Side-chain replacements in a nanobody designed against a Methylophilaceae cytochrome c domain-containing protein

Target, cytochrome c domain-containing protein: MNGAPKFQNNRDWASIIKEGKIHVIAEAYNGVRKMPAKGGKPDLTLEDFSGALIYMVNASGGNWSTPTEQEYIKIKNKLSKLSSKK

Starting nanobody, numbered sequentially along the chain: QVQLVESGGGLVQAGGSLRLSCAASGFTSPIFSMHWYRQAPGKEREWVAAIIVPTGITHYADSVKGRFTISRDNAKNTVYLQMNSLKPEDTAVYYCNVEALLPSATFTDYWGQGTQVTVSA

Backbone model:
Amino acid sequence: MNGAPKFQNNRDWASIIKEGKIHVIAEAYNGVRKMPAKGGKPDLTLEDFSGALIYMVNASGGNWSTPTEQEYIKIKNKLSKLSSKK
Amino acid sequence: QVQLVESGGGLVQAGGSLRLSCAASGFTSPIFSMHWYRQAPGKEREWVAAIIVPTGITHYADSVKGRFTISRDNAKNTVYLQMNSLKPEDTAVYYCNVEALLPSATFTDYWGQGTQVTVSA
């Protein structure tokens, strides 16, 4: 079996999965954008980031679908609130 | 213990090619993306290329598009940078950088120690 390294403990992923798609995508995307190693690195679009994150979650026991347009609206609203709290 | 080990650097004449490798080991968190950065003497560190591990999508700085190719060997957890048509301005220490997702749903990154690439005119 080949692929990216996975969590060996599905309990850690179960906790993330329980928090929900909208919350987790918003928190993780906000965190990645704030990482200090910039050097001209472009940001991923929210859509590309979400797809990659969902793929990882589903490889580790989740069953998240691609976000709907309404889910993206909720994610963007959470991102706006997280950015203002900085 | 997480380790990133770069290799493949060296001295090459302009127009030549080199292939850099970065071997990642000791990760207990999933790797989200792998990057190459470079830093020339007296300059700020510059992002060069990225591969998004779950999707395989790649991105490049404008200065290297068409000359450099990032790729990954899933079986070995290794990322490569194929550098063709090298120019003296590509001279730098090249660093591997890995972004990993933590159980808290936040990201952290890890850095290798770098490999020197020197391109002579």

All structures and binding effects described here are computed predictions, not experimental measurements.

Step 1. Replacing the binder's Phe107 with Tyr and Asp109 with Phe, both in CDR3, is predicted to diminish binding sharply. Originally, Phe107 rests against target Ala28, Val32 and Phe49, and Asp109 against target Met35. The variant has no reliable pose, so a hydroxyl in this nonpolar patch is only one possible cause. The starting design remains the current lead.

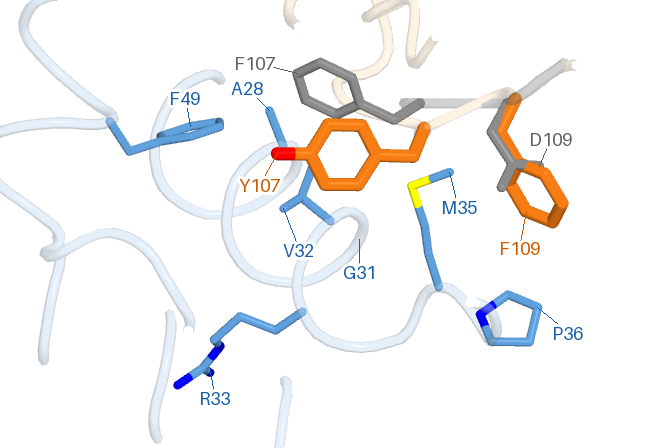
Phe107 to Tyr and Asp109 to Phe, overlaid on the earlier pose near target Ala28, Val32, Met35 and Phe49, with old side chains gray, new ones orange and target residues blue. In every panel, a dashed line is a polar contact in that particular model; the text follows the consensus of the predictions, so the two can differ.

Step 2. Ser29 to Leu and His35 to Asp, in CDR1, leave predicted binding essentially unchanged. Neither residue at binder position 29 holds a steady contact. Asp35 forms a salt bridge with target Lys41, which His35 simply lay against, but the pose also changes and no net benefit emerges. The pair is not kept.

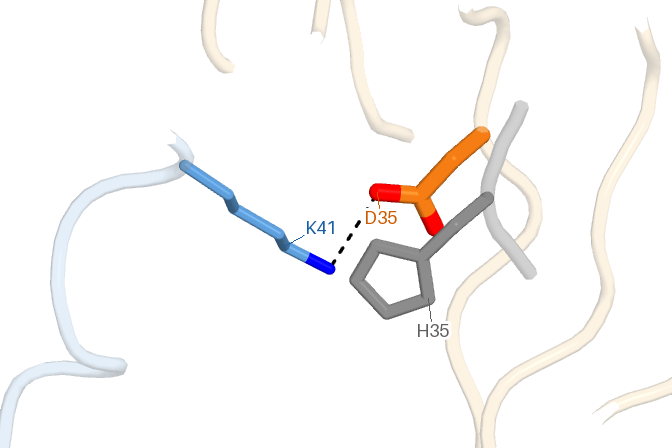
His35 to Asp, with target Lys41.

Step 3. With Ile31 to Phe and Phe32 to Tyr in CDR1, predicted binding falls steeply. Ile31 only grazes the target, whereas Phe32 sits among target Leu44, Phe49, Ala52 and Met56. Extra bulk or polarity may disturb that hydrophobic fit, but no dependable pose is available to show how. The current lead stands.

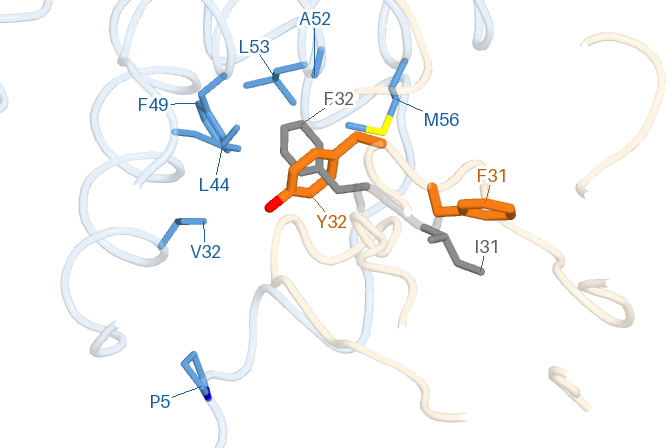
Ile31 to Phe and Phe32 to Tyr, near target Pro5, Leu44, Phe49, Ala52 and Met56.

Step 4. Ala50 to Leu and Ile52 to Tyr, in CDR2, are together predicted to boost binding. Leu50 brushes target Pro42, where Ala50 had no steady partner. Ile52 lay against target Leu44, while Tyr52 spreads over the helical target residues Asp48, Phe49 and Ala52. Binder Phe32 also gains target Leu53 while losing Leu44. The larger side chains plausibly fill the interface better, and this variant becomes the current lead.

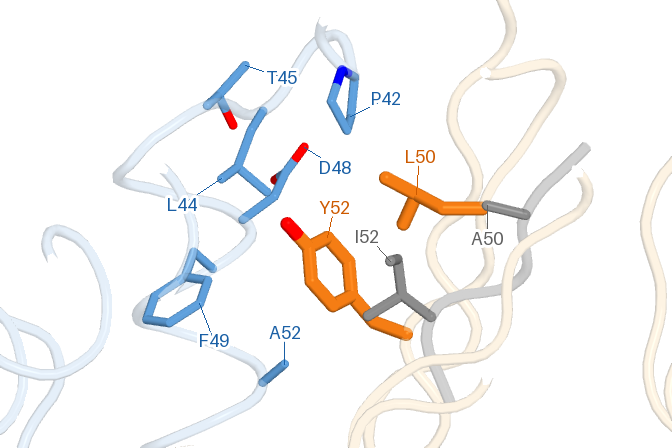
Ala50 to Leu and Ile52 to Tyr, with target Pro42, Leu44, Asp48, Phe49 and Ala52.

Step 5. The CDR3 replacements Glu99 to Leu and Leu101 to Met are predicted to boost binding. Glu99's salt bridge to target Lys38 gives way to Leu99 packing against target Val32 and Met35. Met101 keeps the leucine's contacts with target Phe7, Trp13 and Met56 and also reaches Leu53. Added nonpolar contact appears to outweigh the lost charge pair. Both replacements enter the current lead.

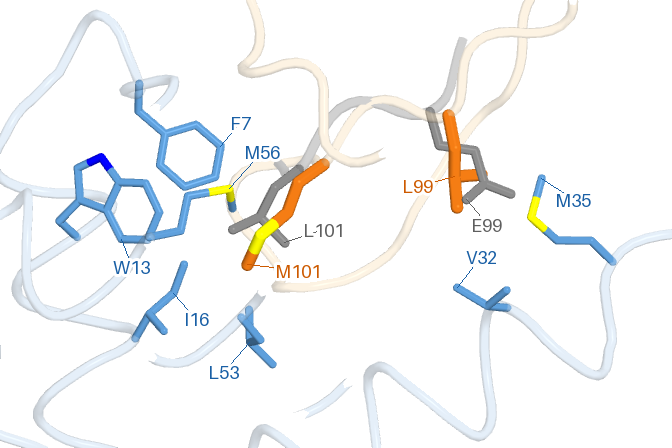
Glu99 to Leu and Leu101 to Met, with target Phe7, Trp13, Val32, Met35, Leu53 and Met56.

Step 6. Thr28 to Gln with Phe32 to Tyr is predicted to diminish binding greatly. Binder position 28 stays peripheral, shifting its light touch from target Gln8 to Lys6. Tyr32 retains the phenylalanine's packing and hydrogen-bonds to the backbone of target Phe49, but binder Pro30 loses target Pro5 and Lys6. The new bond may not repay the cost of burying a hydroxyl. Both replacements are dropped.

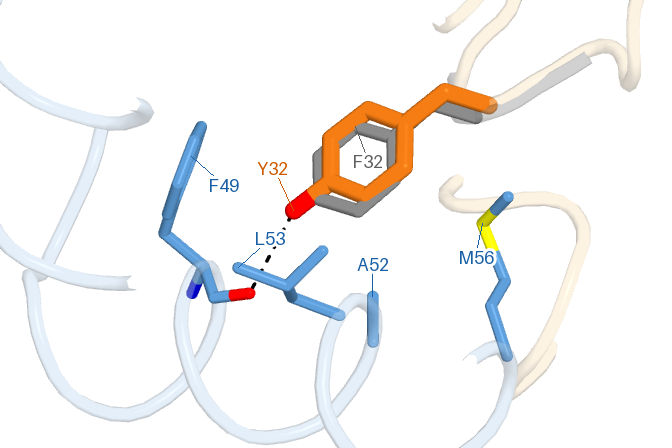
Phe32 to Tyr, with target Phe49, Ala52, Leu53 and Met56.

Step 7. For Tyr52 to Lys and Met101 to Leu, the prediction is a large loss of binding. In the current lead, Tyr52 covers target Leu44, Asp48, Phe49 and Ala52, and Met101 reaches target Leu53. Lysine might pair with target Asp48, yet it would put a charge on a mostly nonpolar surface. No trustworthy pose emerges to test this, and the variant is set aside.

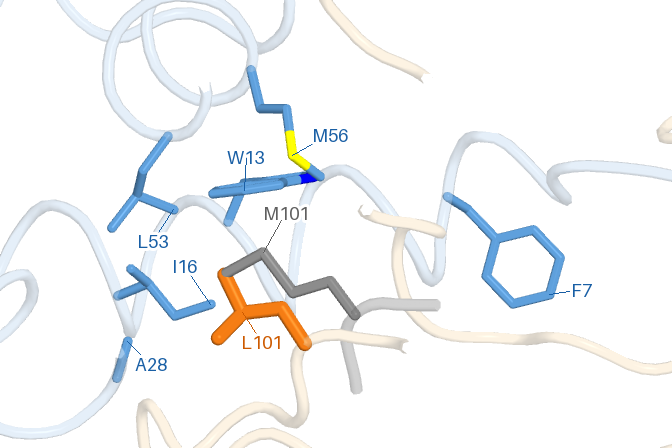
Met101 to Leu, with target Phe7, Trp13, Leu53 and Met56.

Step 8. Phe32 to Tyr, now with Leu102 to Tyr in CDR3, is predicted to diminish binding. Binder position 102 merely skims target Trp13 instead of Phe7. Tyr32 again bonds to the backbone of target Phe49, and binder Pro30 again loses target Pro5 and Lys6. The recurring pattern suggests that the hydroxyl unsettles CDR1, although it is never tested alone. The current lead is retained.

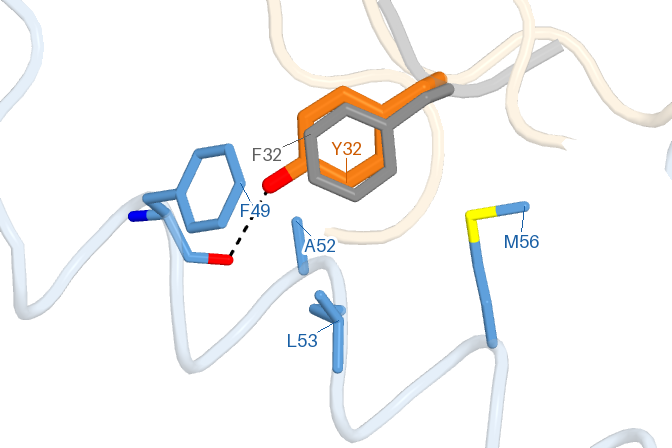
Phe32 to Tyr, beside target Phe49, Ala52, Leu53 and Met56.

Step 9. Predicted binding drops heavily with Phe32 to Asp and Leu99 to Phe. Asp32 keeps target Met56 but loses Phe49, Ala52 and Leu53, while Phe99 keeps target Val32 but loses Met35. A short, charged side chain is probably a poor substitute for a ring in this hydrophobic site. Neither replacement is adopted.

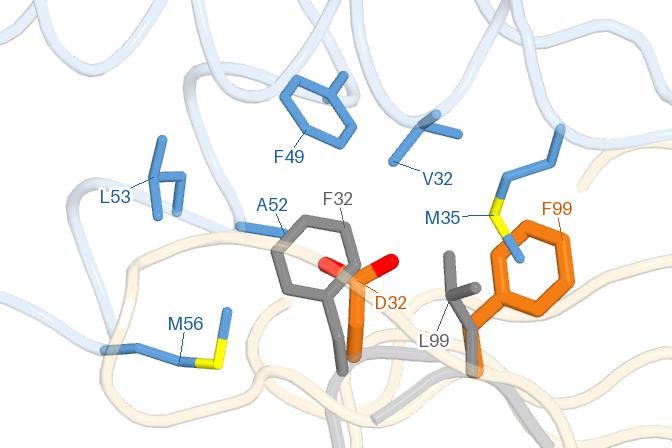
Phe32 to Asp and Leu99 to Phe, with target Val32, Met35, Phe49, Ala52, Leu53 and Met56.

Step 10. Leu102 to Pro and Thr108 to Ile, in CDR3, are predicted to boost binding. Both sites remain marginal: binder position 102 moves from target Phe7 to Trp13, and position 108 still grazes target Met35. Elsewhere, binder Pro103 gains packing against target Trp13, and binder Tyr52 trades packing on target Leu44 for a hydrogen bond to its backbone. The benefit may be indirect, perhaps through a better-shaped CDR3. This variant becomes the current lead.

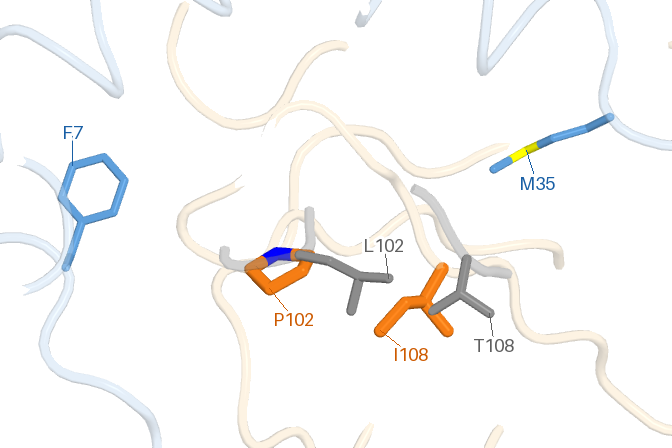
Leu102 to Pro and Thr108 to Ile, with target Phe7 and Met35.

Step 11. Pro54 to Tyr and His59 to Thr, in CDR2, are predicted to diminish binding. Tyr54 keeps target Tyr55 and Met56 but exchanges target Ala52 for Ala59. Thr59 gives up the histidine's hydrogen bond to target Asp48 and only brushes Asp43. Binder Tyr52 also loses its bond to the target backbone, so weaker polar anchoring may contribute. The current lead is unchanged.

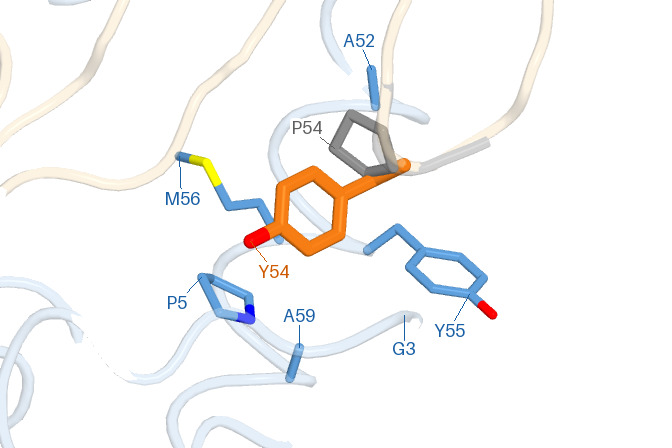
Pro54 to Tyr, with target Ala52, Tyr55, Met56 and Ala59.

Step 12. His35 to Ser combined with Leu50 to Ala greatly diminishes predicted binding. In the current lead, His35 meets target Pro42 and Leu50 meets target Leu44. Neither smaller residue makes a steady contact, which probably leaves this target loop poorly supported, and binder Tyr52 loses its hydrogen bond. The pair is discarded.

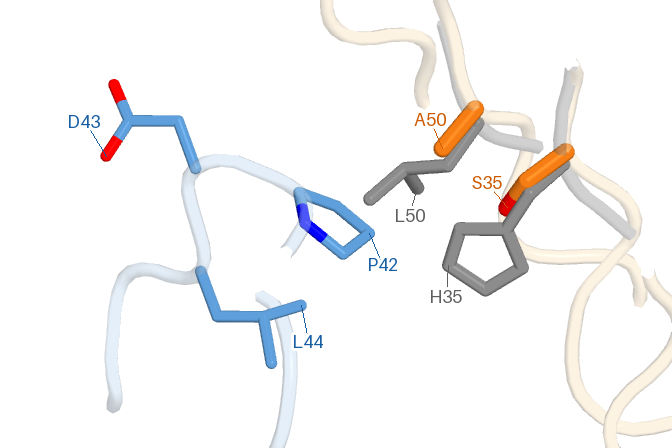
His35 to Ser and Leu50 to Ala, with target Pro42, Asp43 and Leu44.

Step 13. Restoring the starting residues through Tyr52 to Ile and Met101 to Leu is predicted to diminish binding substantially. Ile52 touches target Leu44 but cannot hydrogen-bond to it, and it loses target Asp48, Phe49 and Ala52. Leu101 and binder Phe32 both lose target Leu53. Reach seems to matter at both replaced positions, though their shares cannot be separated. The current lead keeps Tyr52 and Met101.

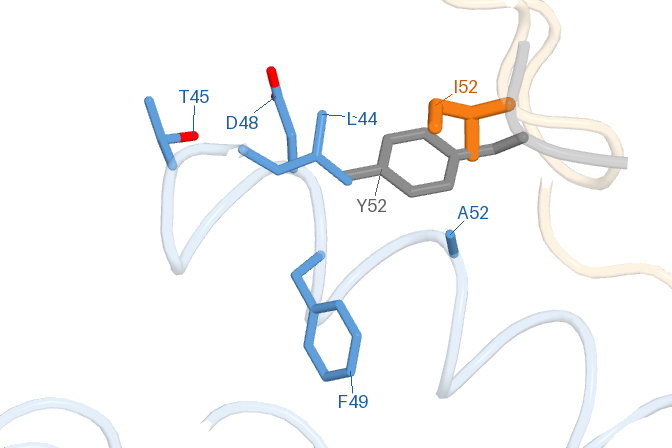
Tyr52 to Ile, with target Leu44, Asp48, Phe49 and Ala52.

Step 14. Ser29 to Asn and Pro102 to Thr lower predicted binding. Both new residues only skim target Phe7, whereas Ser29 had no steady contact and Pro102 grazed target Trp13. These faint contacts explain little. Farther away, binder Tyr52 and Arg45 lose hydrogen bonds to the target backbone while binder Trp47 gains one, suggesting a shift in seating. The variant is not retained.

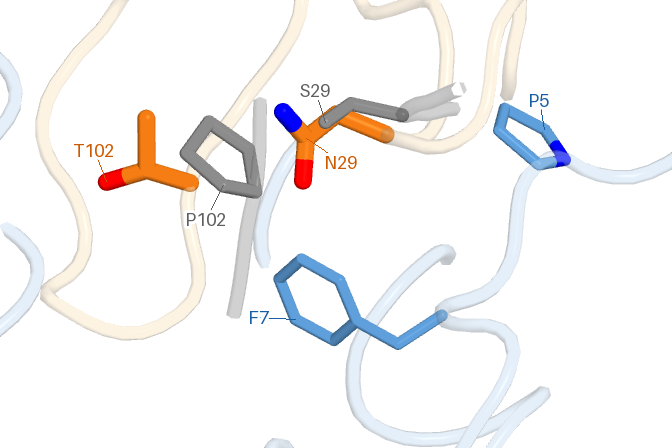
Ser29 to Asn and Pro102 to Thr, with target Pro5 and Phe7.

Step 15. A large fall in predicted binding follows Pro103 to Val and Ile108 to Gly in CDR3. Val103 keeps target Asp12 but loses Trp13, and Gly108 gives up the light touch on target Met35. Binder Tyr52 also loses its hydrogen bond. Removing a proline while adding a glycine may make the loop too flexible. The current lead stands.

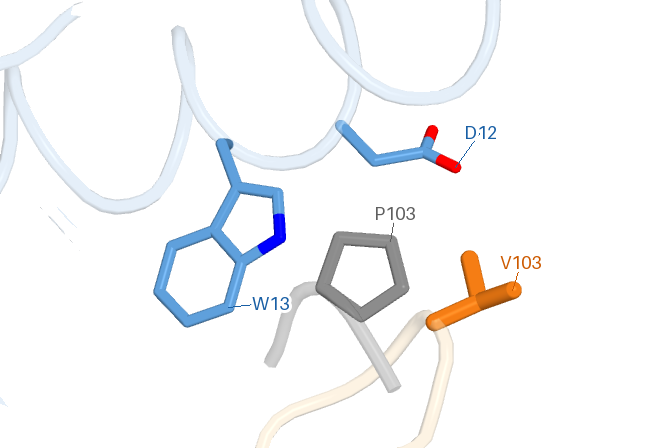
Pro103 to Val, with target Asp12 and Trp13.

Step 16. Ile57 to Leu in CDR2, with Pro103 to Ala, is predicted to diminish binding. Leu57 lies against target Asp48 just as isoleucine does. Ala103, like valine, keeps target Asp12 but misses Trp13, and binder Tyr52's hydrogen bond again disappears. This suggests that the proline ring suits the target's tryptophan. Neither replacement is kept.

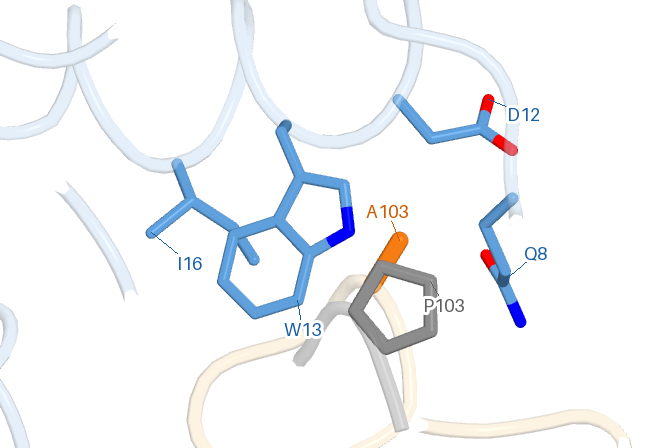
Pro103 to Ala, with target Gln8, Asp12, Trp13 and Ile16.

Step 17. Phe32 to Asp and Pro102 to His are predicted to diminish binding severely. Asp32 again retains only target Met56, and His102 brushes target Pro5 and Phe7 instead of Trp13. Binder Pro30 and Met101 both lose target Met56, and binder Tyr52 loses its hydrogen bond. A charge here plausibly disrupts the surrounding hydrophobic cluster. The current lead is unchanged.

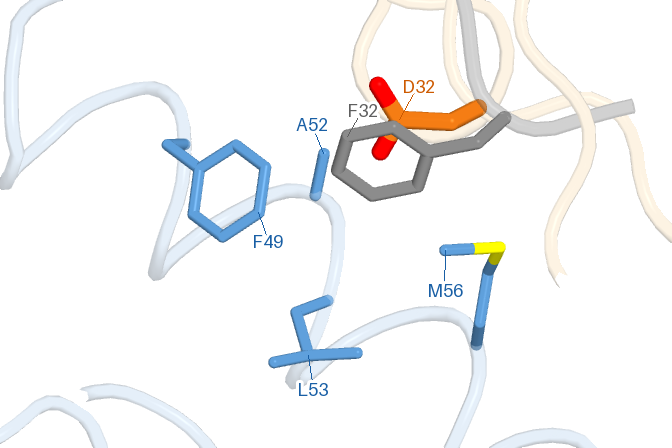
Phe32 to Asp, with target Phe49, Ala52, Leu53 and Met56.

Step 18. With Ser29 to Glu and Met101 to Val, predicted binding declines. Binder position 29 still has no steady partner. Val101 keeps target Trp13 and Met56 but, like leucine, misses Leu53, and binder Pro103 loses target Trp13. A shorter, branched side chain probably fills the site less well than methionine. The pair is not carried forward.

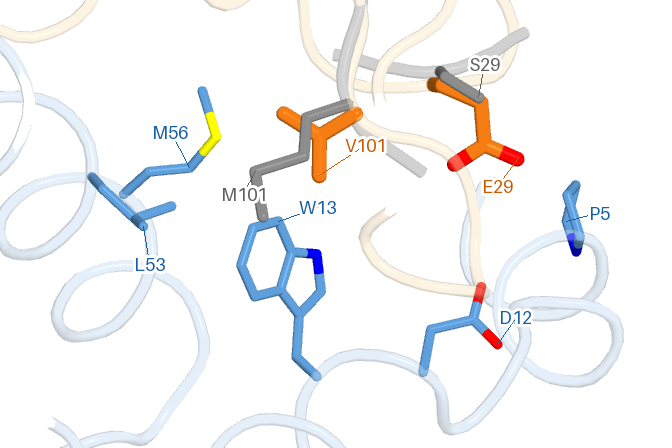
Ser29 to Glu and Met101 to Val, with target Pro5, Asp12, Trp13, Leu53 and Met56.

The best design overall comes from step 10 and carries Ala50 to Leu, Ile52 to Tyr, Glu99 to Leu, Leu101 to Met, Leu102 to Pro and Thr108 to Ile. It is predicted to bind far better than the starting nanobody, with a confidently modelled interface.

Final nanobody: QVQLVESGGGLVQAGGSLRLSCAASGFTSPIFSMHWYRQAPGKEREWVALIYVPTGITHYADSVKGRFTISRDNAKNTVYLQMNSLKPEDTAVYYCNVLAMPPSATFIDYWGQGTQVTVSA

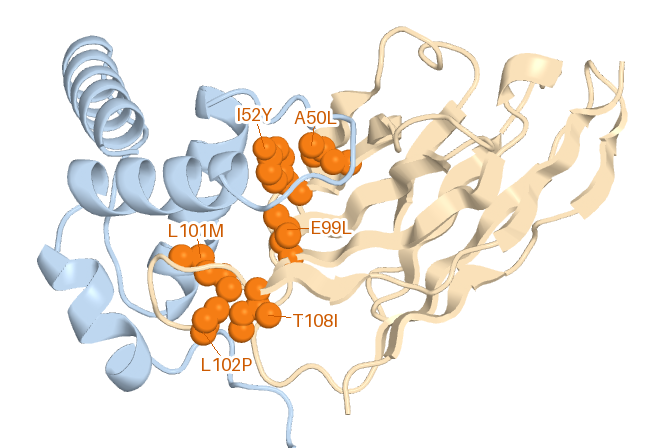
The final complex, with the target pale blue, the binder pale orange and side chains that differ from the start as orange spheres.

Because replacements come in pairs, individual preferences remain inferences. The predictions favor close nonpolar coverage of the target helix bearing Phe49, Ala52, Leu53 and Met56. The binder supplies this with phenylalanine at 32, tyrosine at 52 and a long, flexible methionine at 101, the last also meeting target Trp13. Binder Leu99 and Phe107 cover the neighboring patch around target Val32, while His35 and Leu50 provide enough bulk to support the target's Pro42 to Leu44 loop. Prolines at binder positions 102 and 103 are favored near target Trp13, as are hydrogen bonds from binder Tyr52 to the target Leu44 backbone and from binder His59 to target Asp48.

The predictions argue against a hydroxyl or charge at binder position 32, lysine or isoleucine at 52, branched residues at 101, shrinking 35 and 50 together, and removing the CDR3 prolines. In these models, an added salt bridge or hydrogen bond does not by itself make a better design, and the target mainly favors well-fitted hydrophobic side chains.